A binder for this site must cover a patch of aliphatic and aromatic side chains while accommodating the acidic groups and exposed loop backbone around it. Burying nonpolar surface is generally favorable, but polar groups that lose their water need new partners. The target is an AraC effector-binding domain-containing protein from Eubacteriales, and the sequence used may be a single domain of it.

Target sequence: MEIKLVNRDEITIGGNVVETSLDTCEKDLNELWNNFRYKSFDTVNLESNNGLYGLMWYTQDHRYCYLLGKEIRAKGENLDSLIIKKVPAARYAVVSVPKDMSIVQAWTLFFENVLPKNGYIPDSEHGLYFEYYDNEGYKTCELWTPVIEKKC

Starting minibinder, 92 residues: PKEGMTKEEIVRKAARRLQEIMSEYADDKEKMIEKIEEALDDLGEDLGNEDESNEEIVRKMKRSLQRSKEAGTIDLVAYFPILLSYLLQLLR

Computed backbone of the complex, before any changes:
Amino acid sequence: MEIKLVNRDEITIGGNVVETSLDTCEKDLNELWNNFRYKSFDTVNLESNNGLYGLMWYTQDHRYCYLLGKEIRAKGENLDSLIIKKVPAARYAVVSVPKDMSIVQAWTLFFENVLPKNGYIPDSEHGLYFEYYDNEGYKTCELWTPVIEKKC
Amino acid sequence: PKEGMTKEEIVRKAARRLQEIMSEYADDKEKMIEKIEEALDDLGEDLGNEDESNEEIVRKMKRSLQRSKEAGTIDLVAYFPILLSYLLQLLR
């Protein structure tokens, strides 16, 4: 996987969230994606042509959360049906997921190999880890990790 | 397989135990890492040594923990997909 470095401004994502676990993750994420594909996100703020974001974080109560959603670009509208999450402005390392590799295998390779070999470590205090899926049927995926350079 | 458990049951038991550890020891990262390593040892014992691919996957899981052991802390957001990837490989 080839790394790209991107400085990105804060973005606001609105979507649906699931709390999941190692034992139930495949089922929980499959249900989340099915609900997205077959239920309308019929709000003014979710543009049909935007890519799709998969955000992941641990809560202060130590629960793993995944949000599937889109960037909110309109202002002043009713967002009561959506969970809102801000992705902080940060420097991100970005890789594309190979077509023959699962998402979780790609994350493993990214964290264990690609980042260290390029002299970076994750910076979870200043950014959020996320997946970005293209707006052409979610066929391609990018992995985004906030990073800082290793100290010598 | 151990005591009539299928491979799937063994792996899912390990997944639940790992999840419990990450929640229960969230405020003591060194203890959490210790408990994760114990859970991985148990997984290896439960799977047995008749399938070299299972042994290799468990060894990789332990190796993936090594950086956290040396640092005395663990990044759970990063570590979750790593564990999930290896657990899914065991289920194949």

All structures and binding effects described here are computed predictions, not experimental observations.

In the starting model, binder helix 4 lies across a surface that includes target Met56, Tyr58, Trp107, Phe111 and Tyr129, while helix 1 runs beside the target loop from Ser21 to Asp23. Each design is compared with the parent sequence, meaning the best one so far.

The first design, S23A/A78P, is predicted to bind more weakly than the start. In binder helix 1, Ala23 gives up serine's glancing contact with target His62. In helix 4, Pro78 meets target Phe111 and Tyr129 just as alanine does, but the neighboring Val77 loses target Met56. Either substitution could be responsible, and the parent sequence is unchanged.

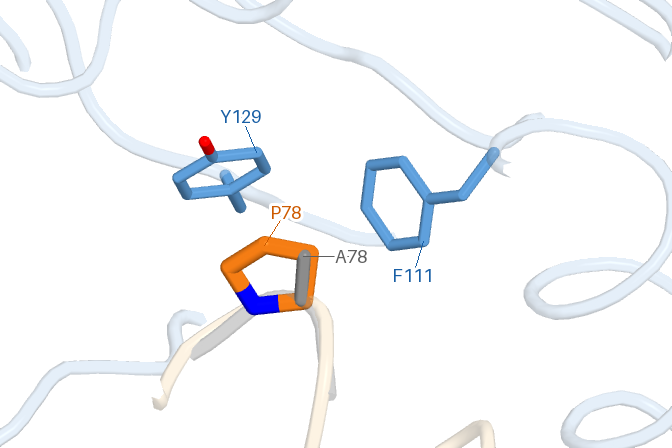
A78P beside target Phe111 and Tyr129, with the old side chain in gray, the new one in orange and target residues in blue. Throughout, dashed lines are the polar contacts of just the one model drawn; some don't hold up in repeat predictions, and the text doesn't count them.

With Q19D/S68R, the modelled interface improves. Binder Gln19, in helix 1, hydrogen-bonds to the backbone of target Leu22, and aspartate extends this bonding to the backbone of Asp23. In helix 3, Arg68 replaces a serine that has no lasting partner and forms a salt bridge with target Glu112, which loses its hydrogen bond to binder Tyr86. Both substitutions plausibly suit the polar rim, since a carboxylate can accept bonds from backbone amides and arginine complements an acid. This design becomes the parent sequence.

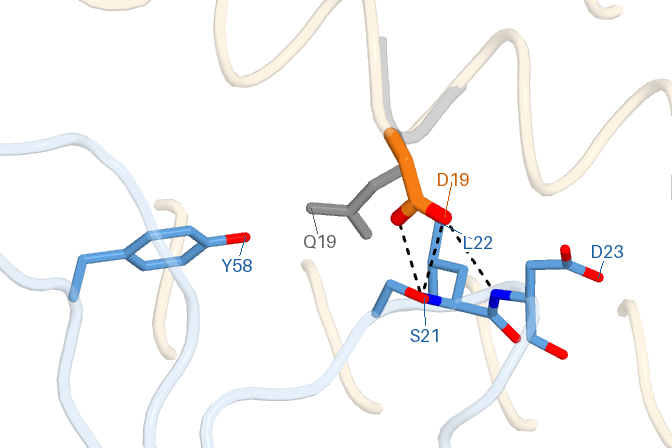
Q19D with target Ser21, Leu22, Asp23 and Tyr58.

Predicted affinity is higher for A78P/P81L. In helix 4, Pro81 rests only against target Trp107, whereas leucine also reaches Met56 and Phe111. Binder Val77 gains target Tyr64 and binder Phe80 gains target Tyr58, although the hydrogen bond from binder Asp75 to target Tyr129 disappears. Because Pro78 keeps alanine's partners, fuller nonpolar packing by Leu81 is the likelier explanation, but its effect is not isolated. Both substitutions are carried forward.

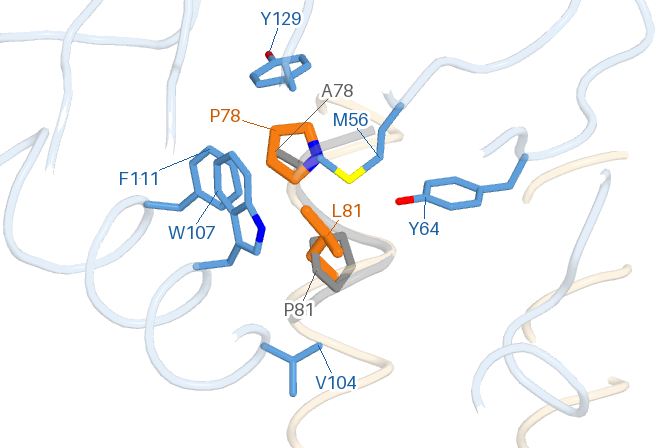
P81L and A78P among target Met56, Tyr64, Val104, Trp107, Phe111 and Tyr129.

S23R/L87K leaves predicted affinity about the same. Binder Lys87, in helix 4, trades leucine's packing against target Leu22 for hydrogen bonds to that loop's backbone and a salt bridge with target Glu26. Binder Arg23 loses serine's bond to the backbone of target His62 and lies against His62 and Arg63, bringing like charges together. Gain and penalty may cancel, and the pair is not adopted.

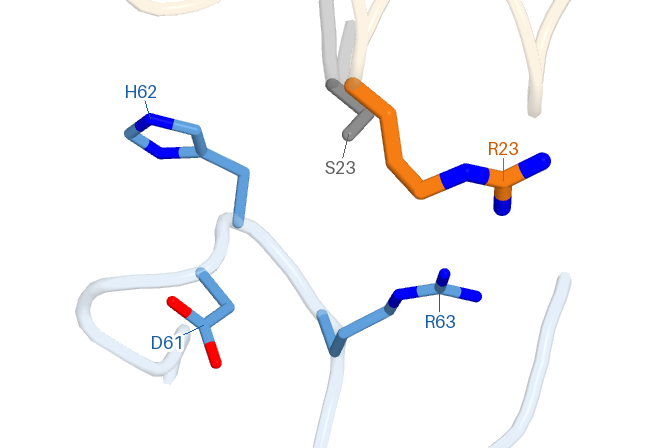
S23R near target Asp61, His62 and Arg63.

D75A/L83S is roughly level with the parent sequence by the score. Binder loop residue 75 only grazes target Ser124 and Tyr129 as either aspartate or alanine, and residue 83 in helix 4 still touches target Leu22 as serine. Neither original side chain appears critical, though both are retained.

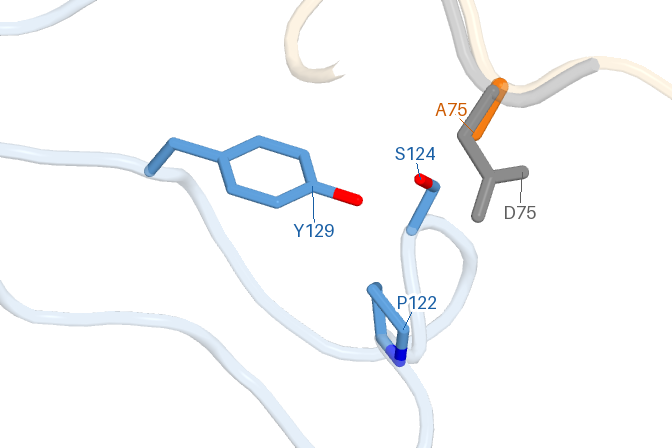
D75A near target Pro122, Ser124 and Tyr129.

The modelled interface deteriorates with L81N/L87G. Binder Asn81 keeps target Trp107 and hydrogen-bonds to Tyr64, but lacks leucine's contacts with Met56 and Phe111. Binder Gly87 no longer covers target Leu22. The new bond apparently cannot repay the lost nonpolar burial, and glycine may also loosen the helix. The design is set aside.

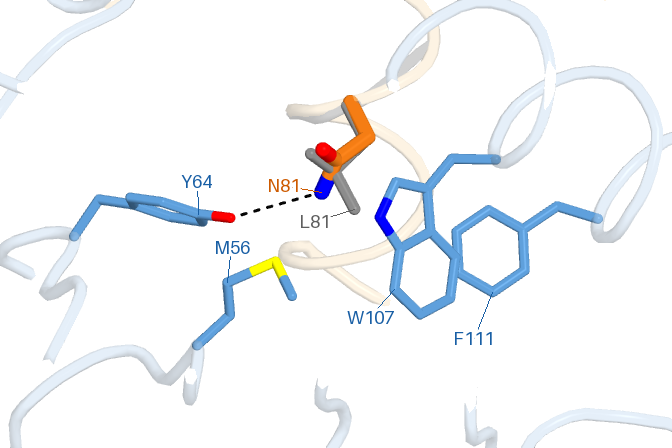
L81N among target Met56, Tyr64, Trp107 and Phe111.

R68E/V77S is inferior by the score. Binder Val77 spans target Met56, Trp57, Tyr58, Tyr64 and Tyr129, of which the smaller, polar serine retains only Tyr129. Reversing the charge at binder position 68 removes its salt bridge with target Glu112. Either loss could account for the result, and the parent sequence stands.

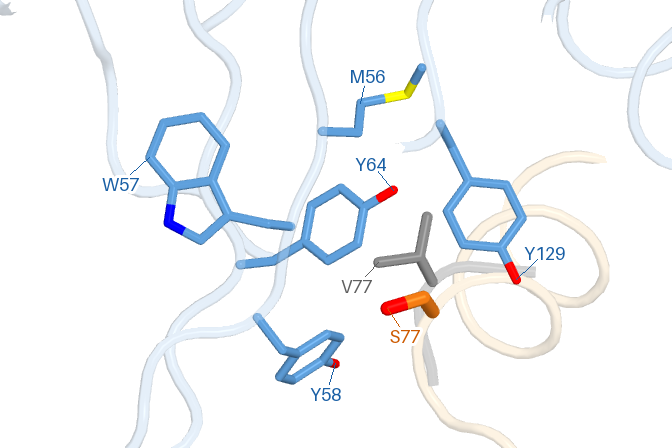
V77S with target Met56, Trp57, Tyr58, Tyr64 and Tyr129.

For D75E/L88S, predicted binding is essentially unchanged. The longer Glu75 of the binder turns a marginal contact with target Ser124 into a hydrogen bond, while binder Ser88 gives up leucine's faint contacts with target Glu26 and Val104. Both positions seem peripheral, where competing water makes a hydrogen bond worth little. Neither substitution is kept.

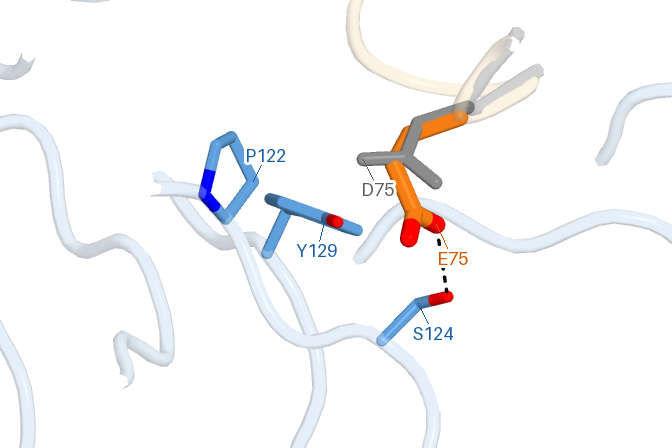
D75E beside target Pro122, Ser124 and Tyr129.

Predicted affinity is lower with L81A/L88K. Binder Ala81 still touches target Trp107 but falls short of Met56 and Phe111, and binder Lys88, like the leucine it replaces, only brushes target Val104. The resemblance to the Asn81 design suggests that lost packing at position 81 is the main cost. Both leucines stay.

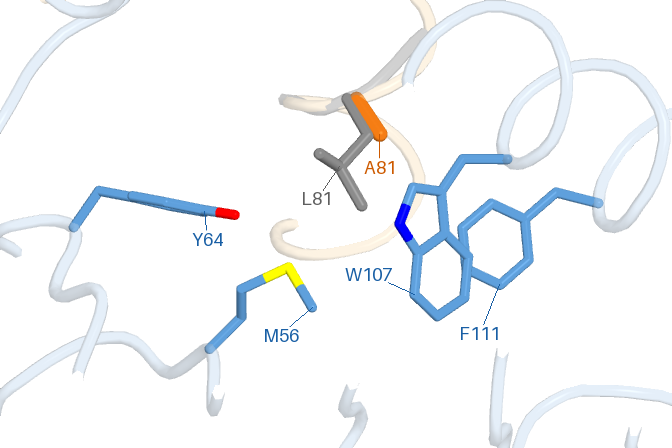
L81A among target Met56, Tyr64, Trp107 and Phe111.

D19H/S64N is predicted to bind about as tightly as the parent sequence, which is retained. Binder His19 still lies against target Ser21 and Leu22, but bonds to the backbone of Thr20 instead of Leu22 and Asp23. In helix 3, Asn64 preserves serine's hydrogen bond to target Glu112, which loses its salt bridge with binder Arg68 and regains a bond to binder Tyr86. The rim seems to accept alternative polar arrangements.

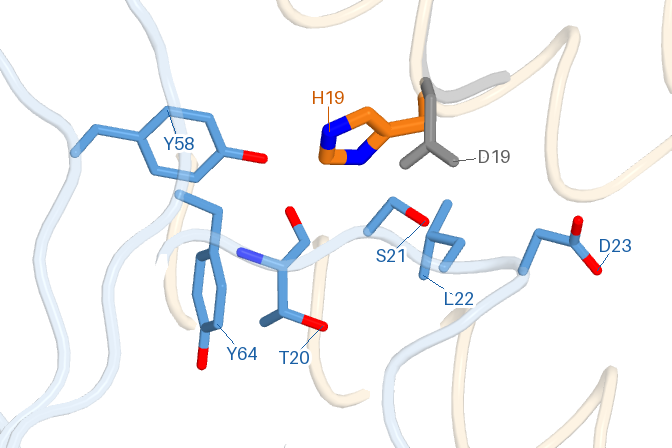
D19H with target Thr20 through Asp23, Tyr58 and Tyr64.

With F80Y/L84G, the design is predicted to bind more weakly. In helix 4, Tyr80 adds hydrogen bonds to the backbone of target Ser21 and Leu22 but loses phenylalanine's contact with Cys25. Binder Gly84 forfeits leucine's packing against target Cys25 and Val104. Lost packing and a more flexible helix probably outweigh the added bonds, although the tyrosine cannot be judged separately. The pair is discarded.

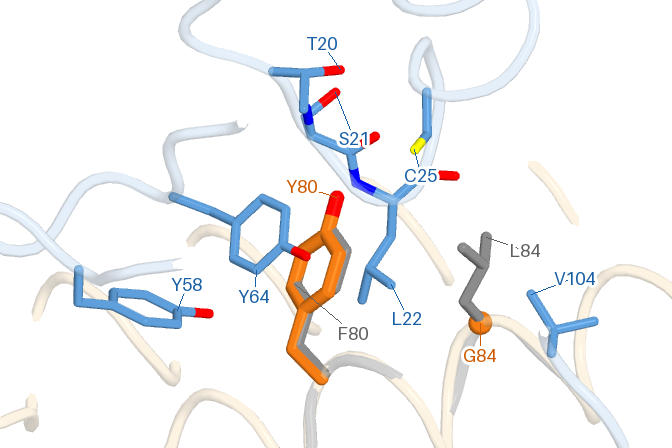
F80Y and L84G with target Ser21, Leu22, Cys25, Tyr58, Tyr64 and Val104.

D27N/K35E makes no appreciable difference to the score. Binder loop residue 27 skims target His62 in either form, and residue 35 in helix 2 has no persistent target contact with either charge. The parent sequence remains in place.

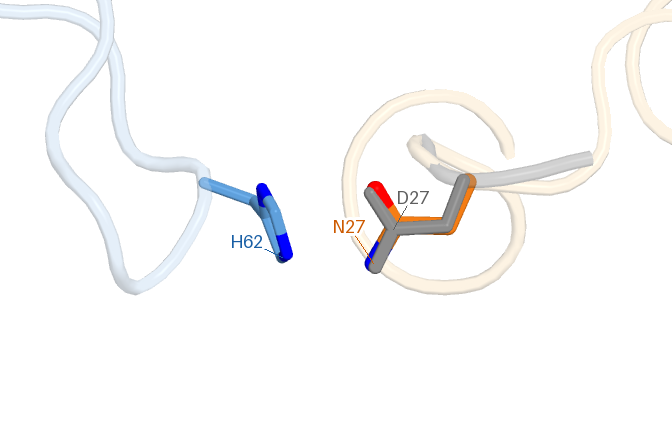
D27N near target His62.

R16P/D19N is far inferior by the score. In the parent sequence, binder Arg16 forms a salt bridge with target Asp23, and binder Asp19 bonds to the same loop's backbone. The new design cannot be placed reliably on the target, so there are no new contacts to interpret. Proline lacks an amide hydrogen and may disrupt helix 1, but a cost from Asn19 cannot be excluded. Neither is carried forward.

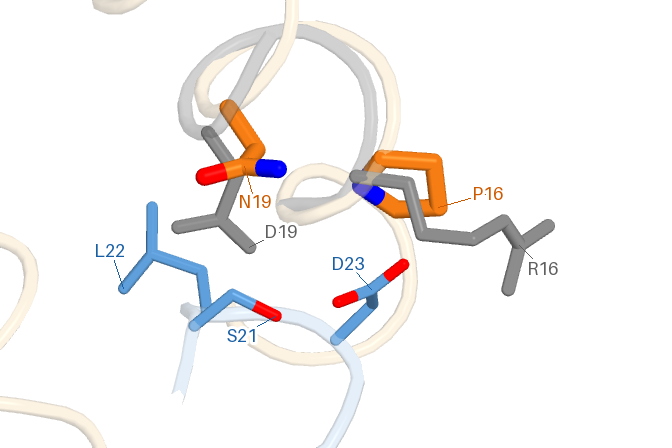
D19N and R16P with target Ser21, Leu22 and Asp23.

Under D19V/S85P, the modelled interface deteriorates greatly. Binder Val19 touches target Ser21 and Leu22 without aspartate's hydrogen bonds, and binder Arg12 loses its salt bridge with target Asp23. Binder Pro85 keeps serine's contact with target Val104 but sits well inside helix 4, where proline is usually harder to accommodate than near the start, as at position 78. Lost polar bonds and helix strain may both contribute, and the design is dropped.

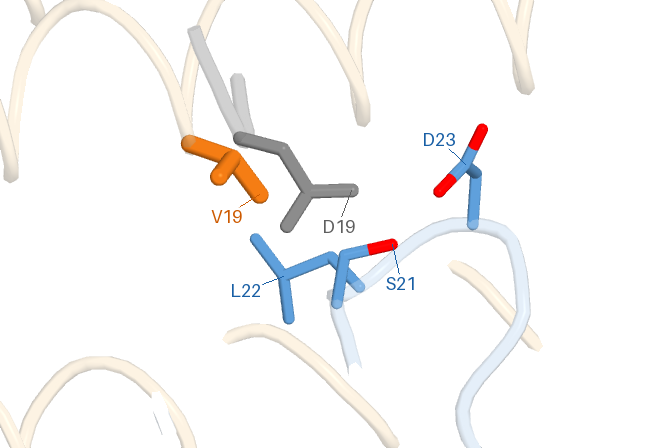
D19V beside target Ser21, Leu22 and Asp23.

R12H/L81W has lower predicted affinity. In helix 1, His12 hydrogen-bonds to target Asp23 but lacks arginine's salt bridge. Binder Trp81 keeps leucine's partners and adds target Val104 and a hydrogen bond to Tyr64, while binder Ile82 loses target Phe111. The large ring may displace its neighbor, or the missing salt bridge may mask an acceptable fit. The substitutions are not adopted.

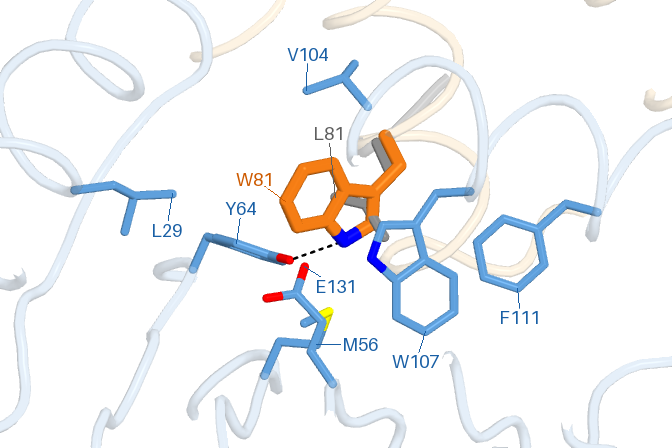
L81W among target Leu29, Met56, Tyr64, Val104, Trp107, Phe111 and Glu131.

The best design overall carries Q19D/S68R/A78P/P81L. It is far superior to the start by the score, and its interface is modelled with confidence.

Final sequence: PKEGMTKEEIVRKAARRLDEIMSEYADDKEKMIEKIEEALDDLGEDLGNEDESNEEIVRKMKRSLQRRKEAGTIDLVPYFLILLSYLLQLLR

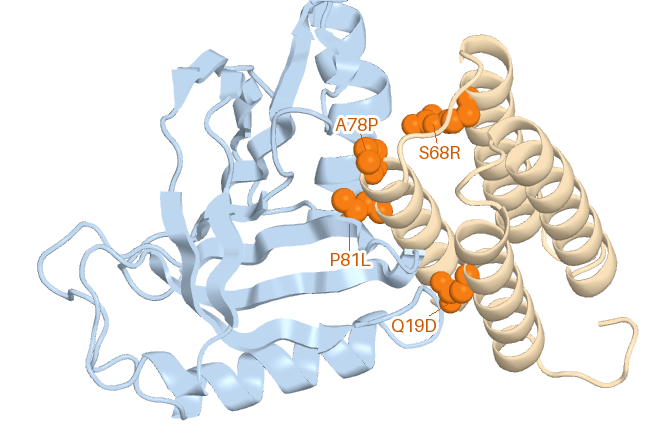
The final complex, with the target in pale blue, the binder in pale orange and side chains that differ from the start as orange spheres.

For this target, the predictions favor a nonpolar face on binder helix 4, built around Val77, Phe80, Leu81, Ile82 and Leu84. Position 81 appears to need a hydrophobic side chain that reaches target Met56 and Phe111 as well as Trp107, with no evidence that exceeding leucine's size helps. At the rim, they favor binder Arg12 and Arg16 opposite target Asp23, binder Arg67 and Arg68 opposite target Glu112, and a residue at binder position 19, such as aspartate or histidine, that can hydrogen-bond to the target loop's backbone. Binder positions 27, 35, 75, 83 and 88 look more tolerant.

Because the substitutions come in pairs, these assignments remain inferences. Taken together, the predictions argue against small or polar residues at binder positions 77 and 81, glycine in place of packing leucines, proline in mid-helix, and removing salt bridges without compensation.